Learning a helical surface: a minibinder against a DUF695 protein

The surface this binder covers is mostly helical: a long stretch of one helix, a shorter stretch of another, and part of a third, with loops between them. Greasy side chains make up much of it, while acidic, basic and other polar groups are scattered among them. It belongs to a DUF695 domain-containing protein from Lactobacillus, and the sequence shown may be one domain of it. The binder is a 67-residue minibinder. All structures and binding changes here are a computational model's predictions; none has been observed in an experiment.

Target sequence: MIILKIIPPNYFIVIGVGGYNSIADNNSYFDNYYLPKYVEKITLISMLLMSWYSVEIAFHADDKESELYKYSDKEFTAEDVDILIKLISGSMHHKGYIHFLFKDDEGEEFLMYIYGDSTIGFCNMTEKTKKYVEAQVNKQGLSLWLDESE

Starting binder sequence: NVVRDIVDYLDEEELEIFKEYVKALRDGDEKKIEELEKKMAKEDKRLYLLLKAVKNHFGPRAYDLLN

The binder's fourth helix supplies the main contacts at the start. Its Arg46 packs on the target's Ser51, Tyr48 on Val81, and Leu49 on Met50, Ser51 and Val81. Lys52 also packs on Val81 and forms a salt bridge with Asp82, Asn56 packs on Ile85, and His57 packs on Glu40. Each trial below changes one or two binder residues in the working design, the best version so far, and is compared with it.

Trial 1 makes the mutation K52Y. For the binder carrying K52Y, the association with the target is predicted to be strongly disfavored relative to the working design, which stays unchanged. Lys52, on helix 4, packs on the target's Val81 and pairs its positive charge with Asp82. Tyrosine has no such charge, so the lost salt bridge is a likely reason. The model gives no dependable pose for the variant, so its new contacts can't be described.

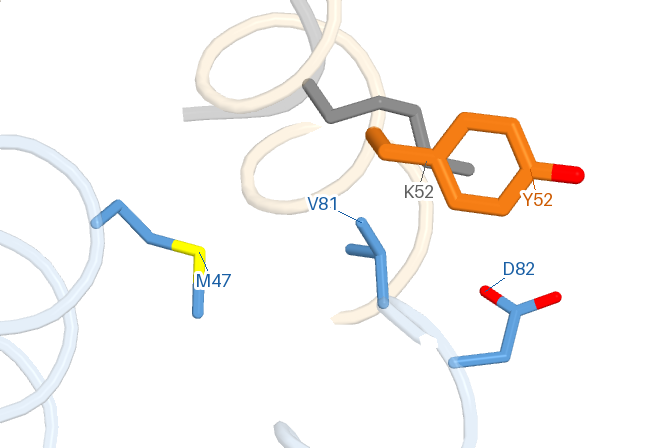
Close-up of K52Y, with the old side chain in gray, the new one in orange, and the target's Met47, Val81 and Asp82 in blue. These views use one predicted model apiece and draw its polar contacts as dashes; the text follows the consensus of the predictions, so the two can differ.

Trial 2 makes the mutation R46T. In the R46T variant, predicted recognition of the target is about equal to that of the working design, and the mutation is not carried forward. Arg46, on helix 4, packs on the target's Ser51. Thr46 still does so and adds a hydrogen bond to the same serine. The gain of that bond may roughly offset the loss of a larger side chain.

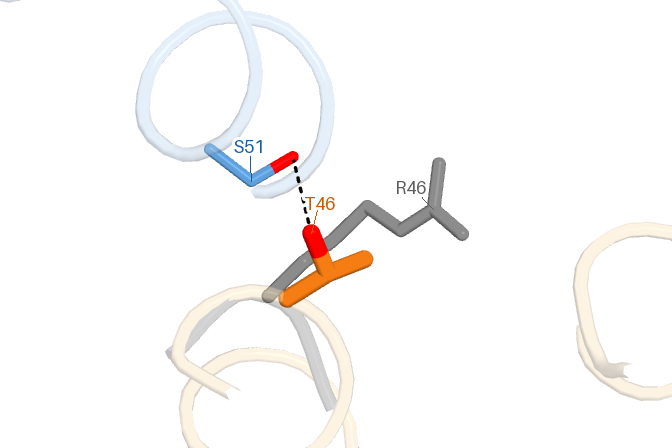
Close-up of R46T, with the old binder laid onto the new pose and the target's Ser51 shown.

Trial 3 makes the mutation L49E. In this binder, L49E is predicted to reduce binding sharply, and the working design stays as it was. Leu49 sits on helix 4 against the target's Met50, Ser51 and Val81. Glutamate puts a negative charge where a greasy side chain had been, which probably suits Met50 and Val81 poorly. The variant's own pose is too uncertain to show where Glu49 goes.

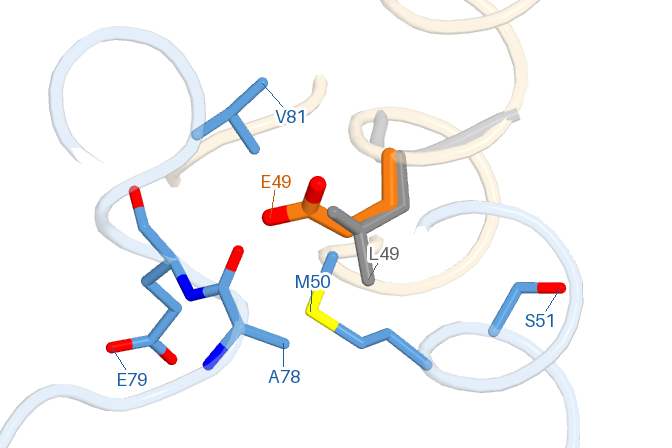
Close-up of L49E, with the variant laid onto the earlier design's pose and the target's Met50, Ser51, Ala78, Glu79 and Val81 shown.

Trial 4 combines D5E and K52V. For the binder carrying D5E and K52V, the association with the target is predicted to be far weaker than for the working design, so neither mutation is kept. Asp5, on helix 1, only grazes the target's Lys139, and D5E preserves its negative charge. K52V removes the positive charge that pairs with Asp82, a plausible source of trouble, though the two changes aren't tested separately here. No trustworthy pose is available for the pair.

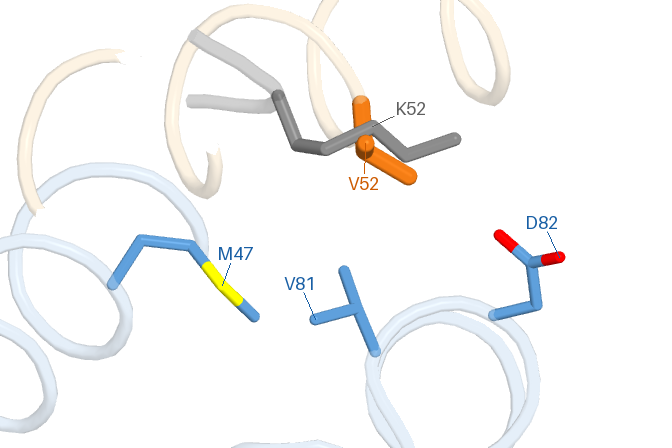
Close-up of K52V, with the target's Met47, Val81 and Asp82 shown.

Trial 5 combines Y48M and L49R. In the Y48M and L49R variant, predicted recognition of the target is much poorer than in the working design, which remains in place. These neighbors on helix 4 both touch the target's Val81, and Leu49 also reaches Met50 and Ser51. The pair replaces an aromatic ring with a flexible chain and a greasy residue with a charged one. Either could hurt, and without a reliable pose the blame can't be divided.

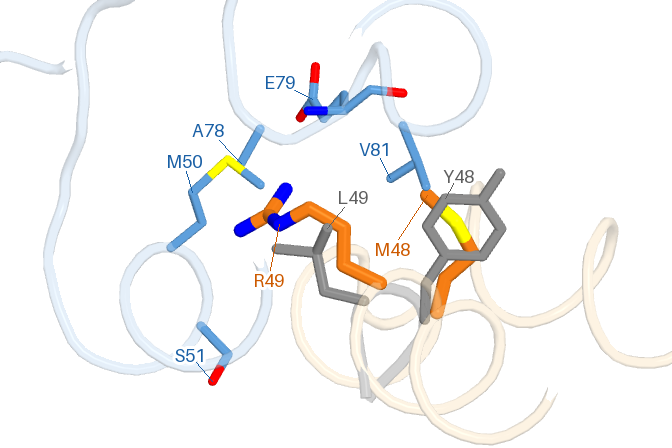
Close-up of L49R and Y48M, with the variant laid onto the earlier design's pose and the target's Met50, Ser51, Ala78, Glu79 and Val81 shown.

Trial 6 combines R46Q and L49H. In this binder, R46Q and L49H together are predicted to reduce binding by a large margin, and the working design is retained. Arg46 packs on the target's Ser51, while Leu49 packs on Met50, Ser51 and Val81. Histidine is more polar than leucine, which may weaken the greasy part of this contact. The model can't place the variant confidently, and the share due to R46Q is unknown.

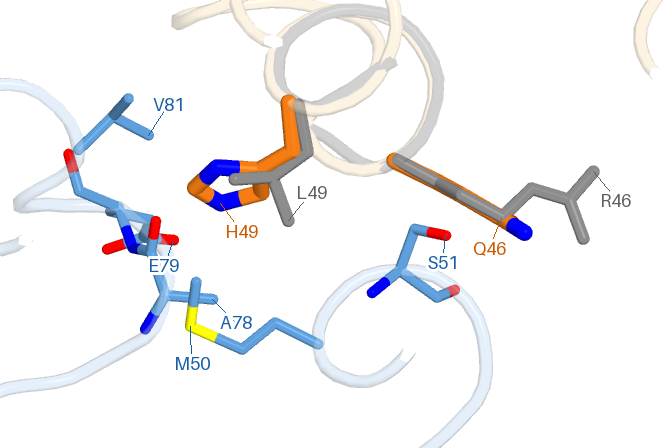
Close-up of L49H and R46Q, with the variant laid onto the earlier design's pose and the target's Met50, Ser51, Ala78, Glu79 and Val81 shown.

Trial 7 combines Y9R and Y48L. For the binder carrying Y9R and Y48L, the association with the target is predicted to be disfavored relative to the working design, and both changes are dropped. Tyr9, on helix 1, has no lasting contact with the target at this stage, whereas Tyr48 on helix 4 packs on Val81. Both mutations remove an aromatic ring, and the loss at position 48 may matter. The new pose is too unsure to settle it.

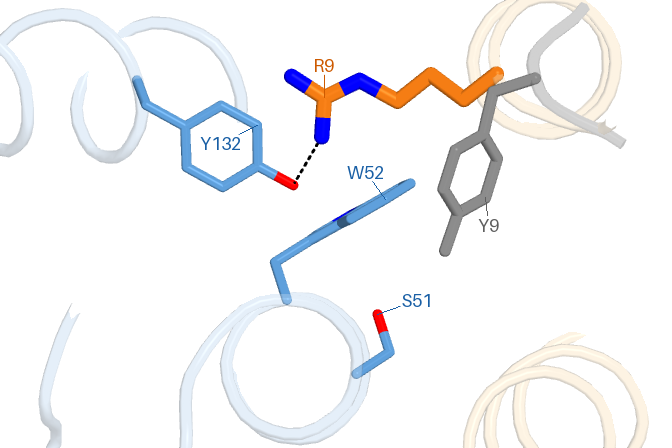
Close-up of Y9R, with the target's Ser51, Trp52 and Tyr132 shown.

Trial 8 combines L50M and N56D. In the L50M and N56D variant, predicted recognition of the target is far poorer than in the working design, which carries on unchanged. Both residues are on helix 4: Leu50 has only a marginal contact with the target's Leu48, and Asn56 packs on Ile85. N56D brings a negative charge next to that greasy isoleucine, a possible penalty. The pair can't be untangled, and its new contacts remain unclear.

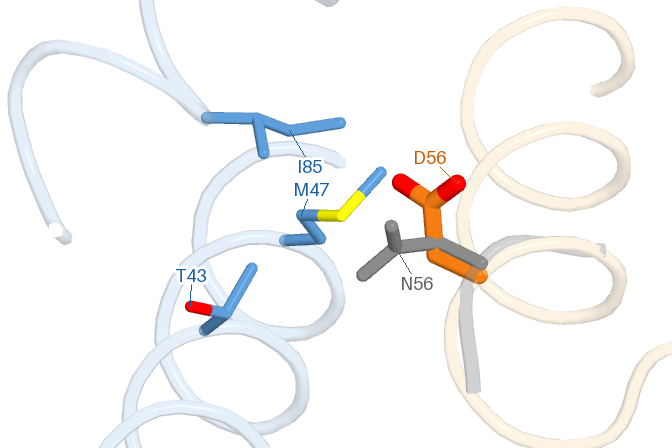
Close-up of N56D, with the variant laid onto the earlier design's pose and the target's Thr43, Met47 and Ile85 shown.

Trial 9 makes the mutation Y48I. In this binder, Y48I is predicted to reduce binding, so Tyr48 stays. On helix 4, Tyr48 packs on the target's Val81. Isoleucine is also greasy but smaller, and it lacks the aromatic ring, so it may cover the valine less well. With no firm pose for the variant, that remains a guess.

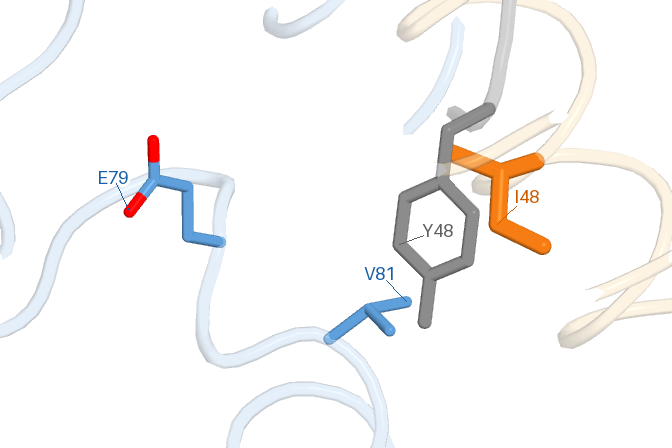
Close-up of Y48I, with the target's Glu79 and Val81 shown.

Trial 10 makes the mutation V2W. For the binder carrying V2W, the association with the target is predicted to be strongly disfavored relative to the working design, which keeps its valine. Val2, near the start of helix 1, makes only slight contact with the target's Gln140. Tryptophan is far bulkier, and the space here may not accept it. The model offers no clear picture of where the new ring would sit.

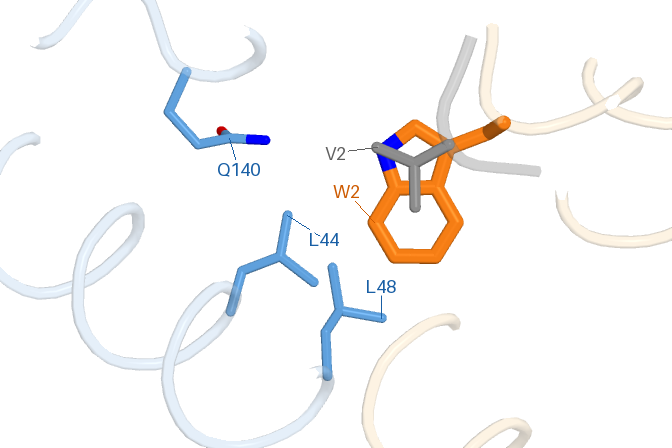
Close-up of V2W, with the variant laid onto the earlier design's pose and the target's Leu44, Leu48 and Gln140 shown.

Trial 11 combines K23E and L51M. In the K23E and L51M variant, recognition of the target is predicted to improve over the working design, and both mutations are carried forward. Residue 23 is on helix 2 and residue 51 on helix 4, and neither has a steady contact with the target before or after. Elsewhere, Tyr48 and Leu49 even lose their packing on Val81. The contacts don't explain the gain, nor do they show which mutation brings it.

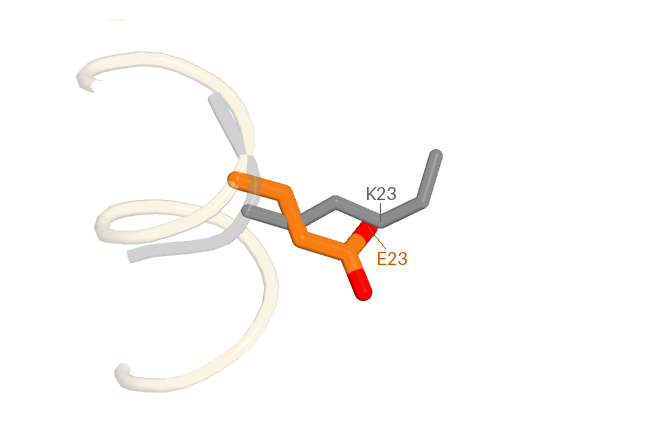
Close-up of K23E, where no target residue is close enough to be drawn.

Trial 12 makes the mutation A53F. In this binder, A53F is predicted to boost binding by a large margin, and it joins the working design. Ala53, on helix 4, packs only on the target's Met47. Phe53 packs on Thr43, Leu44 and Met47, and its larger greasy surface is a likely reason for the gain. The pose also shifts: Val2 now packs on Glu40, Ile6 on Leu44, and Asp5 hydrogen-bonds to Gln140. In exchange, Asp5 loses a salt bridge with Lys139, Tyr9 its packing on Trp52, and Leu49 its packing on Ala78.

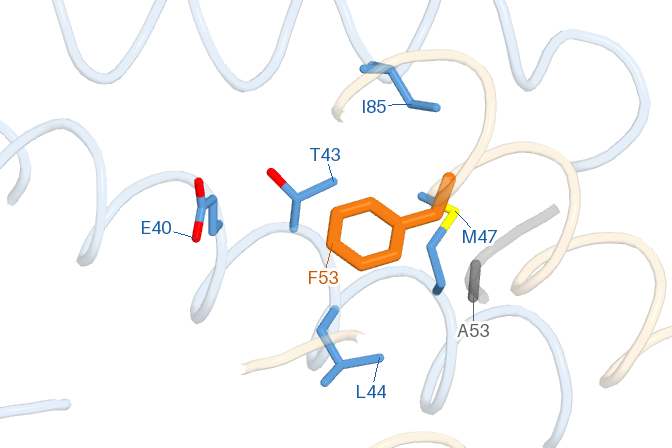
Close-up of A53F, with the target's Glu40, Thr43, Leu44, Met47 and Ile85 shown.

Trial 13 combines R46L and L49R. For the binder carrying R46L and L49R, the association with the target is predicted to be strongly disfavored relative to the working design, so both are set aside. Leu46 still packs on the target's Ser51. Leu49, which now packs on Met47, Met50, Ser51 and Val81, gives way to an arginine that keeps Met47 and touches Ala78. Arg49 also hydrogen-bonds to Ser51 and the backbone of Ala78, and forms a salt bridge with Glu79. Lys45 turns to Glu79 as well, losing its hydrogen bond to the backbone of Met50 and its packing on Ser51, while Ile6 loses Leu44. The new polar contacts apparently don't repay the lost greasy ones.

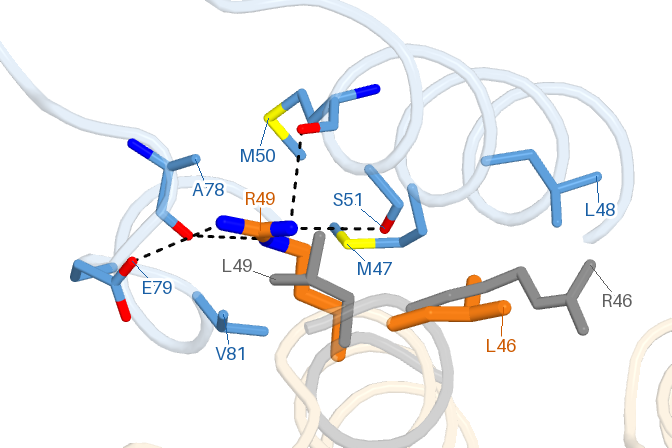
Close-up of L49R and R46L, with the target's Met47, Leu48, Met50, Ser51, Ala78, Glu79 and Val81 shown.

Trial 14 makes the mutation R46M. In the R46M variant, recognition of the target is predicted to improve over the working design, and the mutation is carried forward. Arginine and methionine both pack on the target's Ser51 from helix 4, so the listed contact doesn't account for the gain. Methionine is long like arginine but uncharged and greasier, which may suit this edge of the interface better.

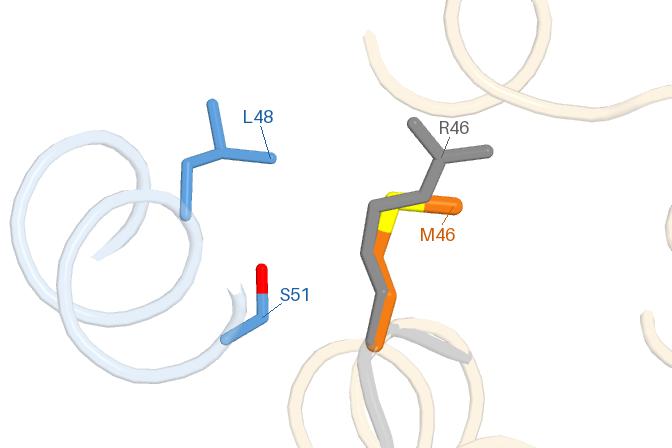
Close-up of R46M, with the target's Leu48 and Ser51 shown.

Trial 15 combines L49R and K52R. In this binder, L49R and K52R together are predicted to reduce binding severely, and the working design is unchanged. Arg52 keeps both the packing on the target's Val81 and the salt bridge with Asp82. Arg49 loses Met47 and Met50, though it still packs on Val81, touches Ala78, hydrogen-bonds to Ser51 and the backbone of Ala78, and pairs with Glu79. Asp8 and Lys45 gain salt bridges with Lys139 and Glu79, but Lys45 loses its contacts with Met50 and Ser51, and Phe53 loses Met47. The loss of greasy packing again seems a likelier cause than any shortage of charge pairs.

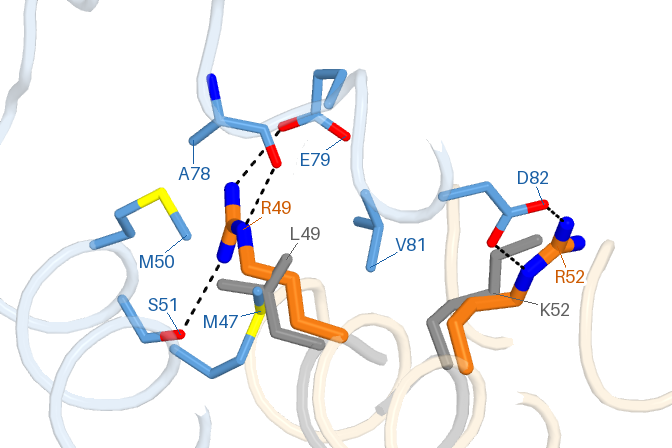
Close-up of L49R and K52R, with the target's Met47, Met50, Ser51, Ala78, Glu79, Val81 and Asp82 shown.

Trial 16 combines L50K and K52R. For the binder carrying L50K and K52R, the association with the target is predicted to be far less favorable than for the working design, which keeps Leu50 and Lys52. Leu50 packs on the target's Leu48, and Lys52 on Val81 while pairing with Asp82. L50K swaps a greasy partner of Leu48 for a charged one, a probable mismatch. No solid pose emerges for the variant, so the effect of K52R stays open.

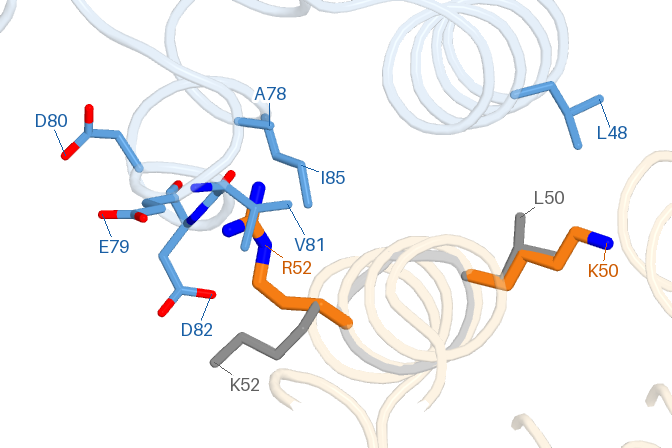
Close-up of K52R and L50K, with the variant laid onto the earlier design's pose and the target's Leu48, Ala78, Glu79, Asp80, Val81, Asp82 and Ile85 shown.

Trial 17 combines V2S and L49M. In the V2S and L49M variant, predicted recognition of the target is much poorer than in the working design, and neither mutation is adopted. Val2 packs on the target's Glu40, Lys41 and Leu44. Ser2 keeps only Glu40, adding a hydrogen bond to it. Met49 holds Met47, Met50 and Val81 but loses Ser51. Asp5 also loses its hydrogen bond to Gln140, and Tyr48 its packing on Val81. The smaller, more polar serine may cost greasy contact on helix 1, but the two mutations can't be judged apart.

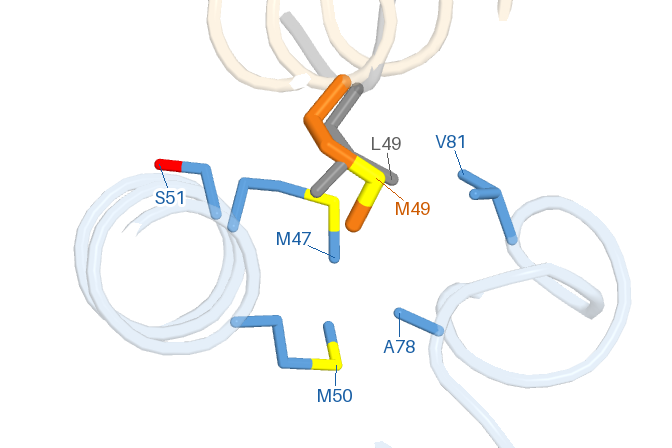
Close-up of L49M, with the target's Met47, Met50, Ser51, Ala78 and Val81 shown.

Trial 18 makes the mutation F58Y. In this binder, F58Y is predicted to reduce binding, and Phe58 is kept. On helix 4, Phe58 packs on the target's Glu40. Tyr58 does the same and adds a hydrogen bond to it, while His57 gains packing on Thr43 and Val2 loses Lys41. The extra hydroxyl may cost more than its hydrogen bond returns, though the contacts alone don't settle the matter.

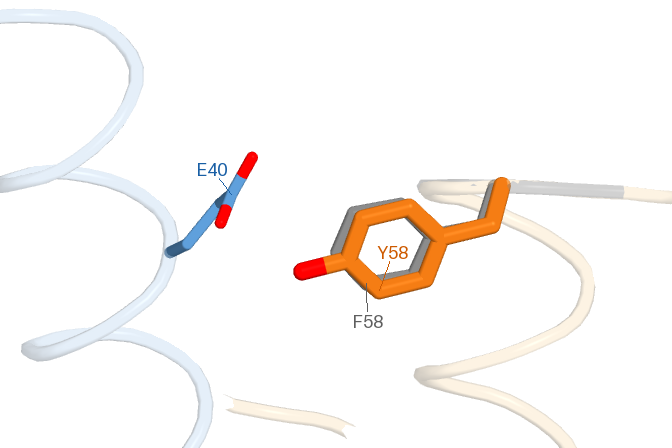
Close-up of F58Y, with the target's Glu40 shown.

The best design overall is therefore the one reached in trial 14, carrying K23E, L51M, A53F and R46M. It is predicted to bind far better than the starting design, and its interface is modelled with confidence.

Final binder sequence: NVVRDIVDYLDEEELEIFKEYVEALRDGDEKKIEELEKKMAKEDKMLYLLMKFVKNHFGPRAYDLLN

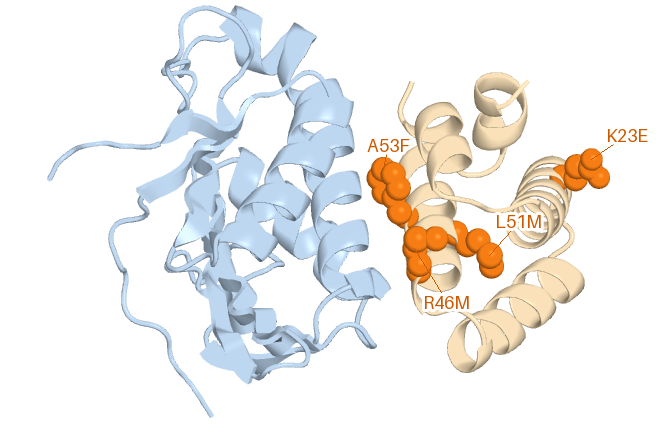
The whole final complex, with the target in pale blue, the binder in pale orange, and the side chains that differ from the start as orange spheres.

What does this target want from a binder? The predictions favor a greasy core on helix 4. Position 53 gives the clearest lesson: a large aromatic side chain, phenylalanine, fills out the contact with Thr43, Leu44 and Met47 where alanine reaches only Met47. Position 49 favors leucine against Met47, Met50, Ser51 and Val81. Glutamate fares badly there on its own, and arginine, histidine and methionine do so in company with other mutations. New hydrogen bonds and salt bridges from arginine don't rescue it.

Position 52 favors lysine, which packs on Val81 and answers the charge of Asp82. Tyrosine is heavily disfavored; arginine keeps the same contacts, but is tried only beside other changes. Position 48 favors tyrosine over isoleucine, and position 58 favors phenylalanine over tyrosine. Position 46, beside Ser51, is more forgiving: threonine matches arginine, and methionine is better than arginine.

On helix 1, Val2 suits its place better than bulky tryptophan, and serine offers no encouragement, though it is tried only with L49M. Leucine at 50 and asparagine at 56 look worth keeping, but their replacements are tested only in pairs. The benefit of K23E with L51M, away from the interface, remains unexplained. Overall, the predictions favor filling the greasy patches, keeping a positive charge opposite Asp82, and avoiding charged side chains at position 49, even when they find new polar partners.